# A nanobody against a YceI-like protein

The target is a lipid/polyisoprenoid-binding YceI-like domain-containing protein from Bacteroidota.

Target sequence: MISSKIRLFVYLSVFWMSIGAGYSQVWHPVSSNVTFKIKMLGAEVIGKLSGFQGTIHFDPEHLAQSVIYGSVEAQTIDTDNSLRNRHLKEKEGFFEVAKYPTITMKSLKIEANGESFVGTFALTMKGITKNIRLPFSFINEGENAIFKGSTTINRRDWQVGGGTIGMSDNVEVSIVLNVKK

Starting nanobody, numbered sequentially along the chain: EVQLVESGGGLVQPGGSLRLSCAASGFTFSSYIMSWVRQAPGKGLEWVAVISHDGSVTDYVDSVKGRFTISRDNAKKSLYLQMNSLRAEDTAVYYCARIDRGALVGLPPDVAVRGQGTLVTVSS

Structure prediction before any mutation:
Amino acid sequence: MISSKIRLFVYLSVFWMSIGAGYSQVWHPVSSNVTFKIKMLGAEVIGKLSGFQGTIHFDPEHLAQSVIYGSVEAQTIDTDNSLRNRHLKEKEGFFEVAKYPTITMKSLKIEANGESFVGTFALTMKGITKNIRLPFSFINEGENAIFKGSTTINRRDWQVGGGTIGMSDNVEVSIVLNVKK
Amino acid sequence: EVQLVESGGGLVQPGGSLRLSCAASGFTFSSYIMSWVRQAPGKGLEWVAVISHDGSVTDYVDSVKGRFTISRDNAKKSLYLQMNSLRAEDTAVYYCARIDRGALVGLPPDVAVRGQGTLVTVSS
Repeated sequence: MISSKIRLFVYLSVFWMSIGAGYSQVWHPVSSNVTFKIKMLGAEVIGKLSGFQGTIHFDPEHLAQSVIYGSVEAQTIDTDNSLRNRHLKEKEGFFEVAKYPTITMKSLKIEANGESFVGTFALTMKGITKNIRLPFSFINEGENAIFKGSTTINRRDWQVGGGTIGMSDNVEVSIVLNVKK
Repeated sequence: EVQLVESGGGLVQPGGSLRLSCAASGFTFSSYIMSWVRQAPGKGLEWVAVISHDGSVTDYVDSVKGRFTISRDNAKKSLYLQMNSLRAEDTAVYYCARIDRGALVGLPPDVAVRGQGTLVTVSS
């Protein structure tokens, strides 16, 4: 009475229901604002990174099943100064974007922290992967949501501009990501 | 028409002191980060020190920290390097250099605007 096509349909239906019931909500990126701040001889330099792409599975009720992956294009770096941008992209010891075109982050663990969250992320820059701690908020607006996070990293951990005098080691990174279902 | 003229080099014994000066002309001196770079015999350029526009922030290569002091007088359009506790390895031609706006002070030095240099020889 039941054909092989009906049995396959039942398996696929159960598989879909299990995925929907047991896994995190998918969010689709709409826009991003990825910025960094660094001091150069005491003066603040602000930069932006663009070309964001991401795979985002996030549900505050199912953090163990949540996965956040994102990337930006290193060639999009913009510090509002063309010479500095060229140095950052091309000068030996900086980003070397022809060799390392993407900067990526992948969640390893996400934990609740009061009404917000803390993620452990694997950050890859310049071919070097190091773990970072990123506190972030998730503001759910129904069909839309906003991720906001900021942290401080040490650029030397990724060997970015290591021997440069007058450049601080610490870089403040801020990410605002607008998403929709 | 941009000019940087260094002076104050010479022969000095180990442990001695020298003060280098740099007279700037042909540009708005107070608008630029300034630096000292040096070139030892048979070697490439090396950053020595940098100083912010208003003189409030300085940084040095590790080998000279605690011995050298960079300073500037914007009213006199002058840059200085006080060198104390001199060592044989400090022997080099020292250049006053202007840092282009937005340029990273990276390795190796690639300063396009510098003077002719002043020779410092540290020898017994």

The structures and binding effects described here, however plausible, are computed predictions rather than measurements.

## CDR3 and the target's helical face

The first step makes the edit p.Pro108Trp in the binder's CDR3, where proline grazes target Lys91. Upon this edit, the complex is predicted to form less readily, so the starting design remains the baseline. The variant cannot be placed reliably on the target. The large indole ring may be hard to accommodate, but no contacts are available to support that inference.

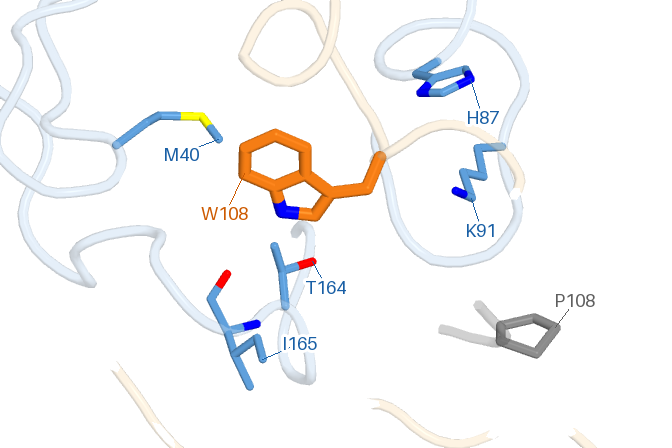
The edit p.Pro108Trp is laid onto the baseline pose, with the old side chain gray, the new one orange, and target residues including His87, Lys91 and Ile165 blue. These views use one predicted model apiece and draw its polar contacts as dashes; only those that persist from model to model count as bonds in the text.

The next step, p.Ile99Val, shortens a CDR3 residue that has no lasting contact with the target. With this edit, the modelled complex holds about as before, and the baseline is kept. Valine makes no lasting contact either, which probably explains why the missing carbon matters little.

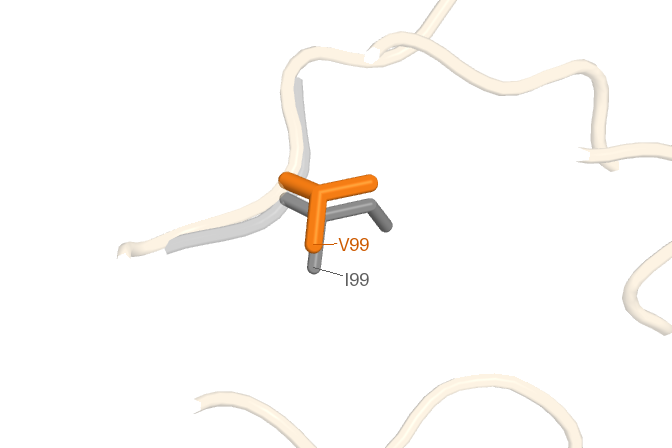
The edit p.Ile99Val is shown with no target residue near enough to draw.

Two CDR3 edits come together in p.Arg101Phe and p.Leu104Phe. Arg101 only brushes target Asn81 and Leu83. Leu104 nestles among target Met40, Arg84, His87, Leu88, Phe94 and Met167, and its backbone hydrogen-bonds to His87. The pair is evaluated for its effect on binding, and the computed call is unfavorable. No dependable pose emerges. An aromatic ring may fit leucine's largely nonpolar pocket poorly, although the effects of the two edits cannot be separated.

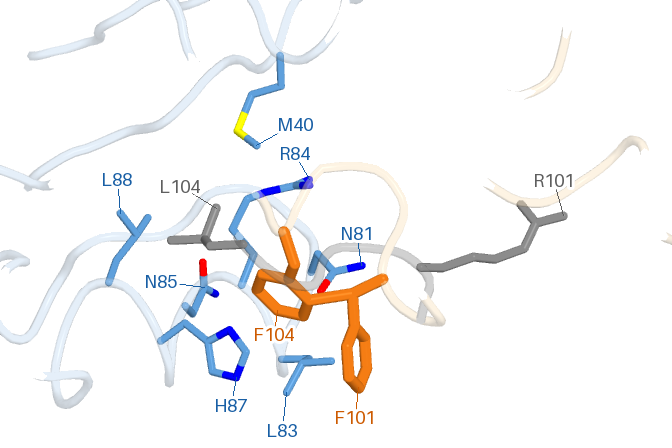
The edits p.Arg101Phe and p.Leu104Phe are laid onto the baseline pose near target Met40, Asn81, Leu83, Arg84, His87 and Leu88.

Another step combines p.Ser52Glu with p.Leu104Asp. Ser52, in CDR2, lightly touches target Leu41, while Leu104 occupies the pocket just described. Upon these edits, the complex is expected to form less readily, and neither is kept. The variant's placement is uncertain. Both edits bring carboxylates toward nonpolar groups, where shedding water is costly, so either could be responsible.

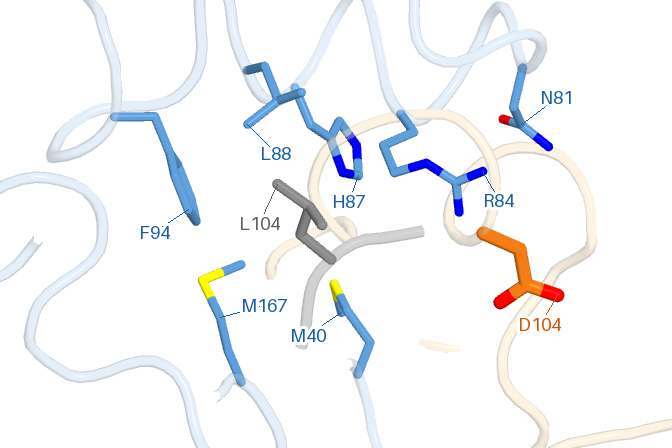
The edit p.Leu104Asp is laid onto the baseline pose among target Met40, Arg84, His87, Leu88, Phe94 and Met167.

The edit p.Pro108Glu returns to the proline at the edge of target Lys91. With it, the complex is predicted to stay about as stable as before, and the baseline stands. Glutamate also just grazes the lysine and forms no salt bridge. The position evidently does not require proline in this design, though it takes glutamate more easily than tryptophan.

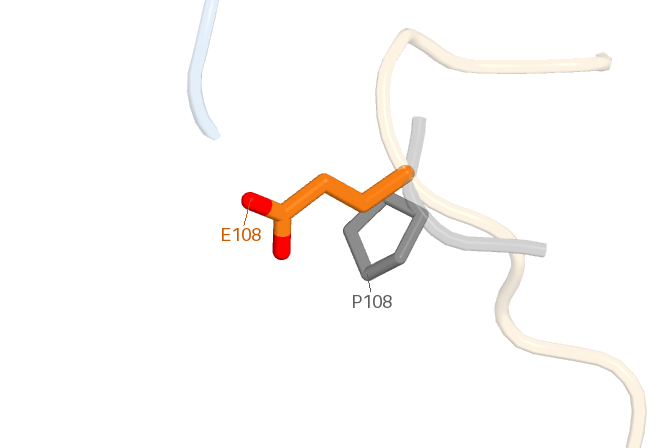
The edit p.Pro108Glu is shown without any target residue in drawing range.

Next, p.Leu104Phe is paired with p.Val105Leu, changing the pocket leucine and its CDR3 neighbor, which rests against target Ile165. The predicted effect on binding is neutral, and the edits are not carried forward. Phe104 has no persistent target contact, while Leu105 lies against target Met40. The new leucine might partly compensate, but the contacts do not explain why losing the pocket costs so little here.

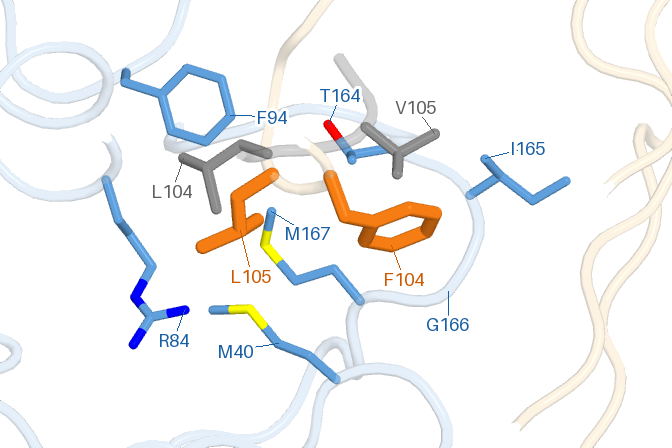
The edits p.Leu104Phe and p.Val105Leu are shown with target Met40, Arg84, Phe94, Ile165 and Met167.

The edit p.Arg101Pro acts alone on the arginine that skims target Asn81 and Leu83. Upon this edit, the complex is predicted to form more readily, and the variant becomes the baseline. Proline skims the same residues, so no new contact accounts for the gain. It may restrain the loop, or it may help simply by removing a positive charge from the neighborhood of target Arg84.

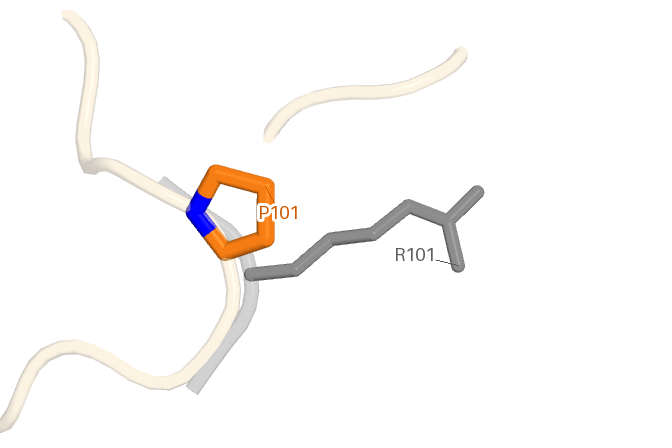
The edit p.Arg101Pro is shown with no target residue close enough to include.

## CDR2, CDR3 and the target's loops

The following step joins p.Val57Ser in CDR2 with p.Leu107Gly in CDR3. Val57 lies against target Leu41 and Gly42, and Leu107 against target Gly163. Owing to these edits, the modelled complex strengthens greatly, and both enter the baseline.

Ser57 stays against target Leu41 and adds a hydrogen bond to its backbone, while Gly107 only brushes target Glu92 and Phe94. Elsewhere in the binder, Ser52 settles against target Leu41, the Gly106 backbone bonds to target Lys91, and Pro108 meets target Glu92. Framework Trp47 loses its contact with target Ile165. The hydroxyl plausibly anchors CDR2 while glycine's flexibility lets CDR3 reseat, but neither edit can be credited alone.

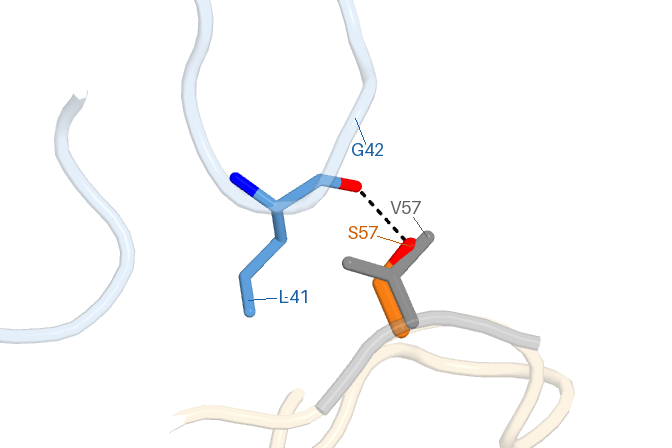
The edit p.Val57Ser is shown beside target Leu41 and Gly42.

The edits p.Gly102Gln and p.Val105Met enlarge two CDR3 residues. Gly102 sits at the fringe of target Asn81, Leu83 and Arg84. Val105 rests on target Ile165 and, in this baseline, shares a backbone-to-backbone hydrogen bond with it. The pair is evaluated for binding, and the predicted call is unfavorable.

Gln102 contacts target Asn81 and hydrogen-bonds to Arg84, while Met105 still touches target Ile165 but lacks the backbone bond. Binder Trp47 regains Ile165, and Pro108 leaves target Glu92. The larger side chains may shift the loop at a cost that the new contacts do not repay.

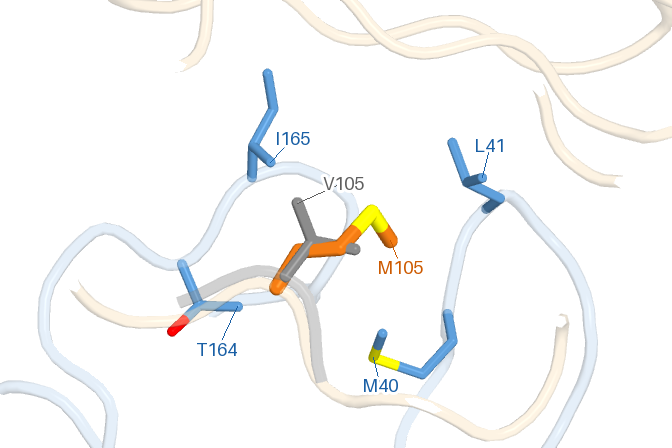
The edit p.Val105Met is shown with target Met40, Leu41, Thr164 and Ile165.

## The pocket and its rim

Now p.Leu104Phe is made alone. The baseline leucine fills its pocket, with backbone hydrogen bonds to target His87 and Lys91. Upon this edit, the complex is predicted to form far less readily, so leucine stays. Phenylalanine keeps only the contact with target Met40 and loses both bonds. Since both side chains are hydrophobic, size and shape probably decide the fit in this baseline.

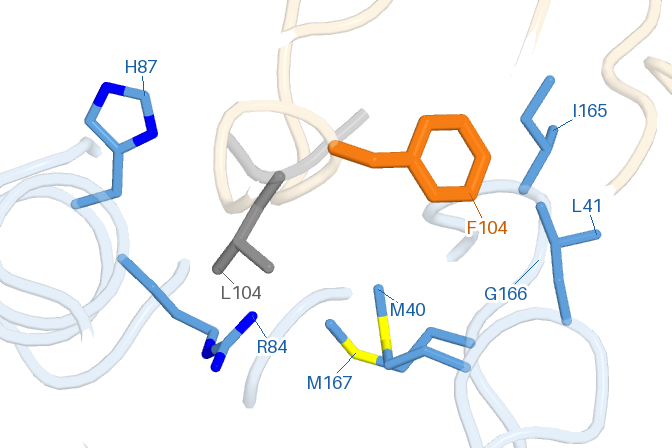
The edit p.Leu104Phe is shown with target Met40, Arg84, His87, Ile165 and Met167.

The edit p.Pro101Glu replaces the proline in glancing contact with target Asn81 and Leu83. Owing to this edit, the computed complex strengthens, and the variant becomes the baseline. Glutamate touches the same residues just as lightly, so direct contacts offer no explanation. The ranking of glutamate over proline over arginine fits a longer-range preference for negative charge, perhaps due to target Arg84, better than it fits loop rigidity alone.

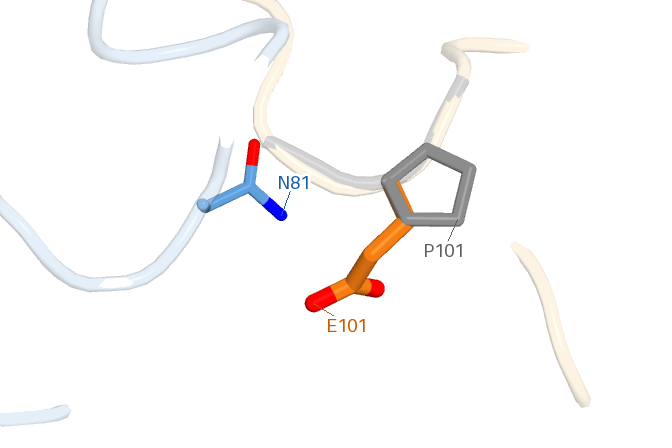
The edit p.Pro101Glu is shown near target Asn81.

The adjacent edit, p.Gly102Asn, adds a side chain where glycine skirts target Asn81, Leu83 and Arg84. Its predicted effect on binding is strongly unfavorable, and glycine is retained. Asn102 lies against target Asn81 and hydrogen-bonds to it and to Arg84, and binder Trp47 returns to target Ile165. However, Leu104 loses both backbone bonds, and Ser52 parts from target Leu41. As in the variant carrying glutamine, bonds gained at the rim accompany losses elsewhere, suggesting that the loop depends on glycine's small size or backbone freedom.

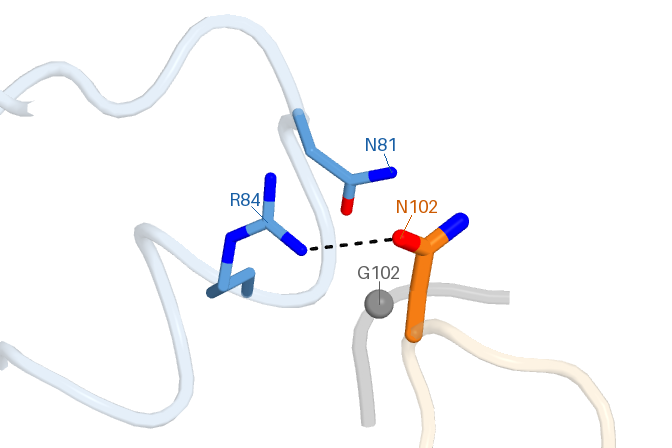
The edit p.Gly102Asn is shown with target Asn81 and Arg84.

The edit p.Asp100Glu lengthens an acidic CDR3 residue that just reaches target Leu83. Upon this edit, the complex is expected to form about as readily, leaving the baseline unchanged. Glutamate keeps both the charge and the marginal contact, so the extra length probably has little to act on.

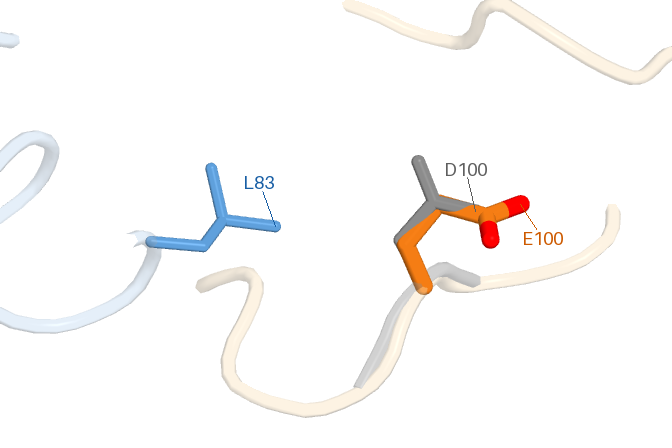
The edit p.Asp100Glu is shown beside target Leu83.

## Contacts at target Ile165 and Leu41

A further step couples p.Leu104Phe with p.Val105Ile, replacing the pocket leucine and the valine whose backbone bonds to target Ile165. Owing to these edits, the modelled complex weakens greatly, and both are set aside.

This time Phe104 touches all of leucine's pocket partners and keeps the bond to target His87, but loses the one to Lys91. Ile105 rests on target Ile165 without the backbone bond. Binder Trp47 regains Ile165, while Pro108 loses target Glu92. Filling the pocket thus appears insufficient when the surrounding backbone bonds are disturbed.

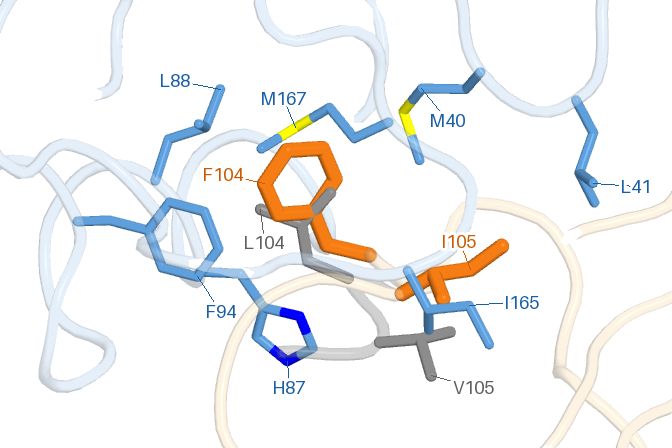
The edits p.Leu104Phe and p.Val105Ile are shown among target Met40, His87, Leu88, Phe94, Ile165 and Met167.

The edits p.Ser57Lys and p.Ala103Thr alter the CDR2 serine bonded to target Leu41 and the CDR3 alanine resting on target Leu83. The pair is evaluated for binding, and the computed call is strongly unfavorable. Lys57 touches Leu41 without the hydrogen bond, Thr103 meets target His87 instead of Leu83, and Ser52 loses its packing against Leu41. Small residues may suit both sites, though each edit's share of the loss is unknown.

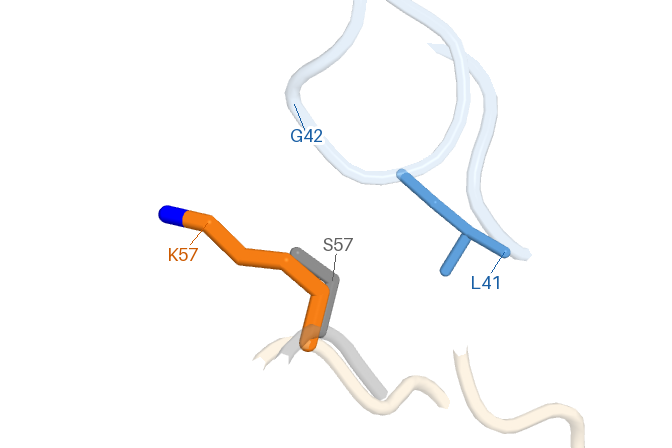
The edit p.Ser57Lys is shown beside target Leu41 and Gly42.

## The whole interface

The best design carries p.Val57Ser, p.Arg101Glu and p.Leu107Gly relative to the start. It ranks far above the start in predicted binding, and its interface is modelled with confidence.

Final nanobody: EVQLVESGGGLVQPGGSLRLSCAASGFTFSSYIMSWVRQAPGKGLEWVAVISHDGSSTDYVDSVKGRFTISRDNAKKSLYLQMNSLRAEDTAVYYCARIDEGALVGGPPDVAVRGQGTLVTVSS

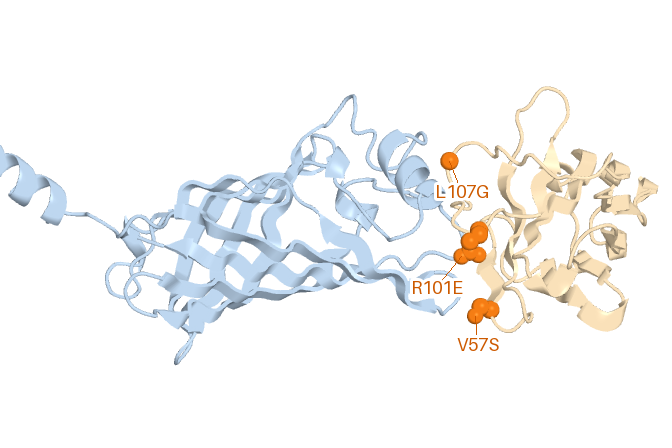
The whole final complex is shown with the target pale blue, the binder pale orange, and side chains that differ from the start as orange spheres.

The predictions favor a binder with leucine at 104, seated in the pocket lined by target Met40, Arg84, His87, Leu88, Phe94 and Met167. Around it, backbone hydrogen bonds from Leu104, Val105 and Gly106 reach target His87, Lys91 and Ile165. The favored CDR3 keeps compact neighbors, with glycine at 102 and 107, alanine at 103 and valine at 105, and carries glutamate at 101. At target Leu41, binder Ile33, Val50 and Ser52 provide packing and Ser57 adds a hydrogen bond, while Asp59 bonds to the backbone of target Gly166. The preferences at 57, 103, 105 and 107 rest on paired edits.

Conservative edits at binder positions 99 and 100 make little predicted difference. The predictions argue against tryptophan at 108, amide side chains at 102, and phenylalanine at 104 once the loop is seated as in the best design. Less directly, they disfavor aspartate at 104 and lysine at 57. Above all, they disfavor extra side-chain contacts that come at the expense of the loop's backbone hydrogen bonds.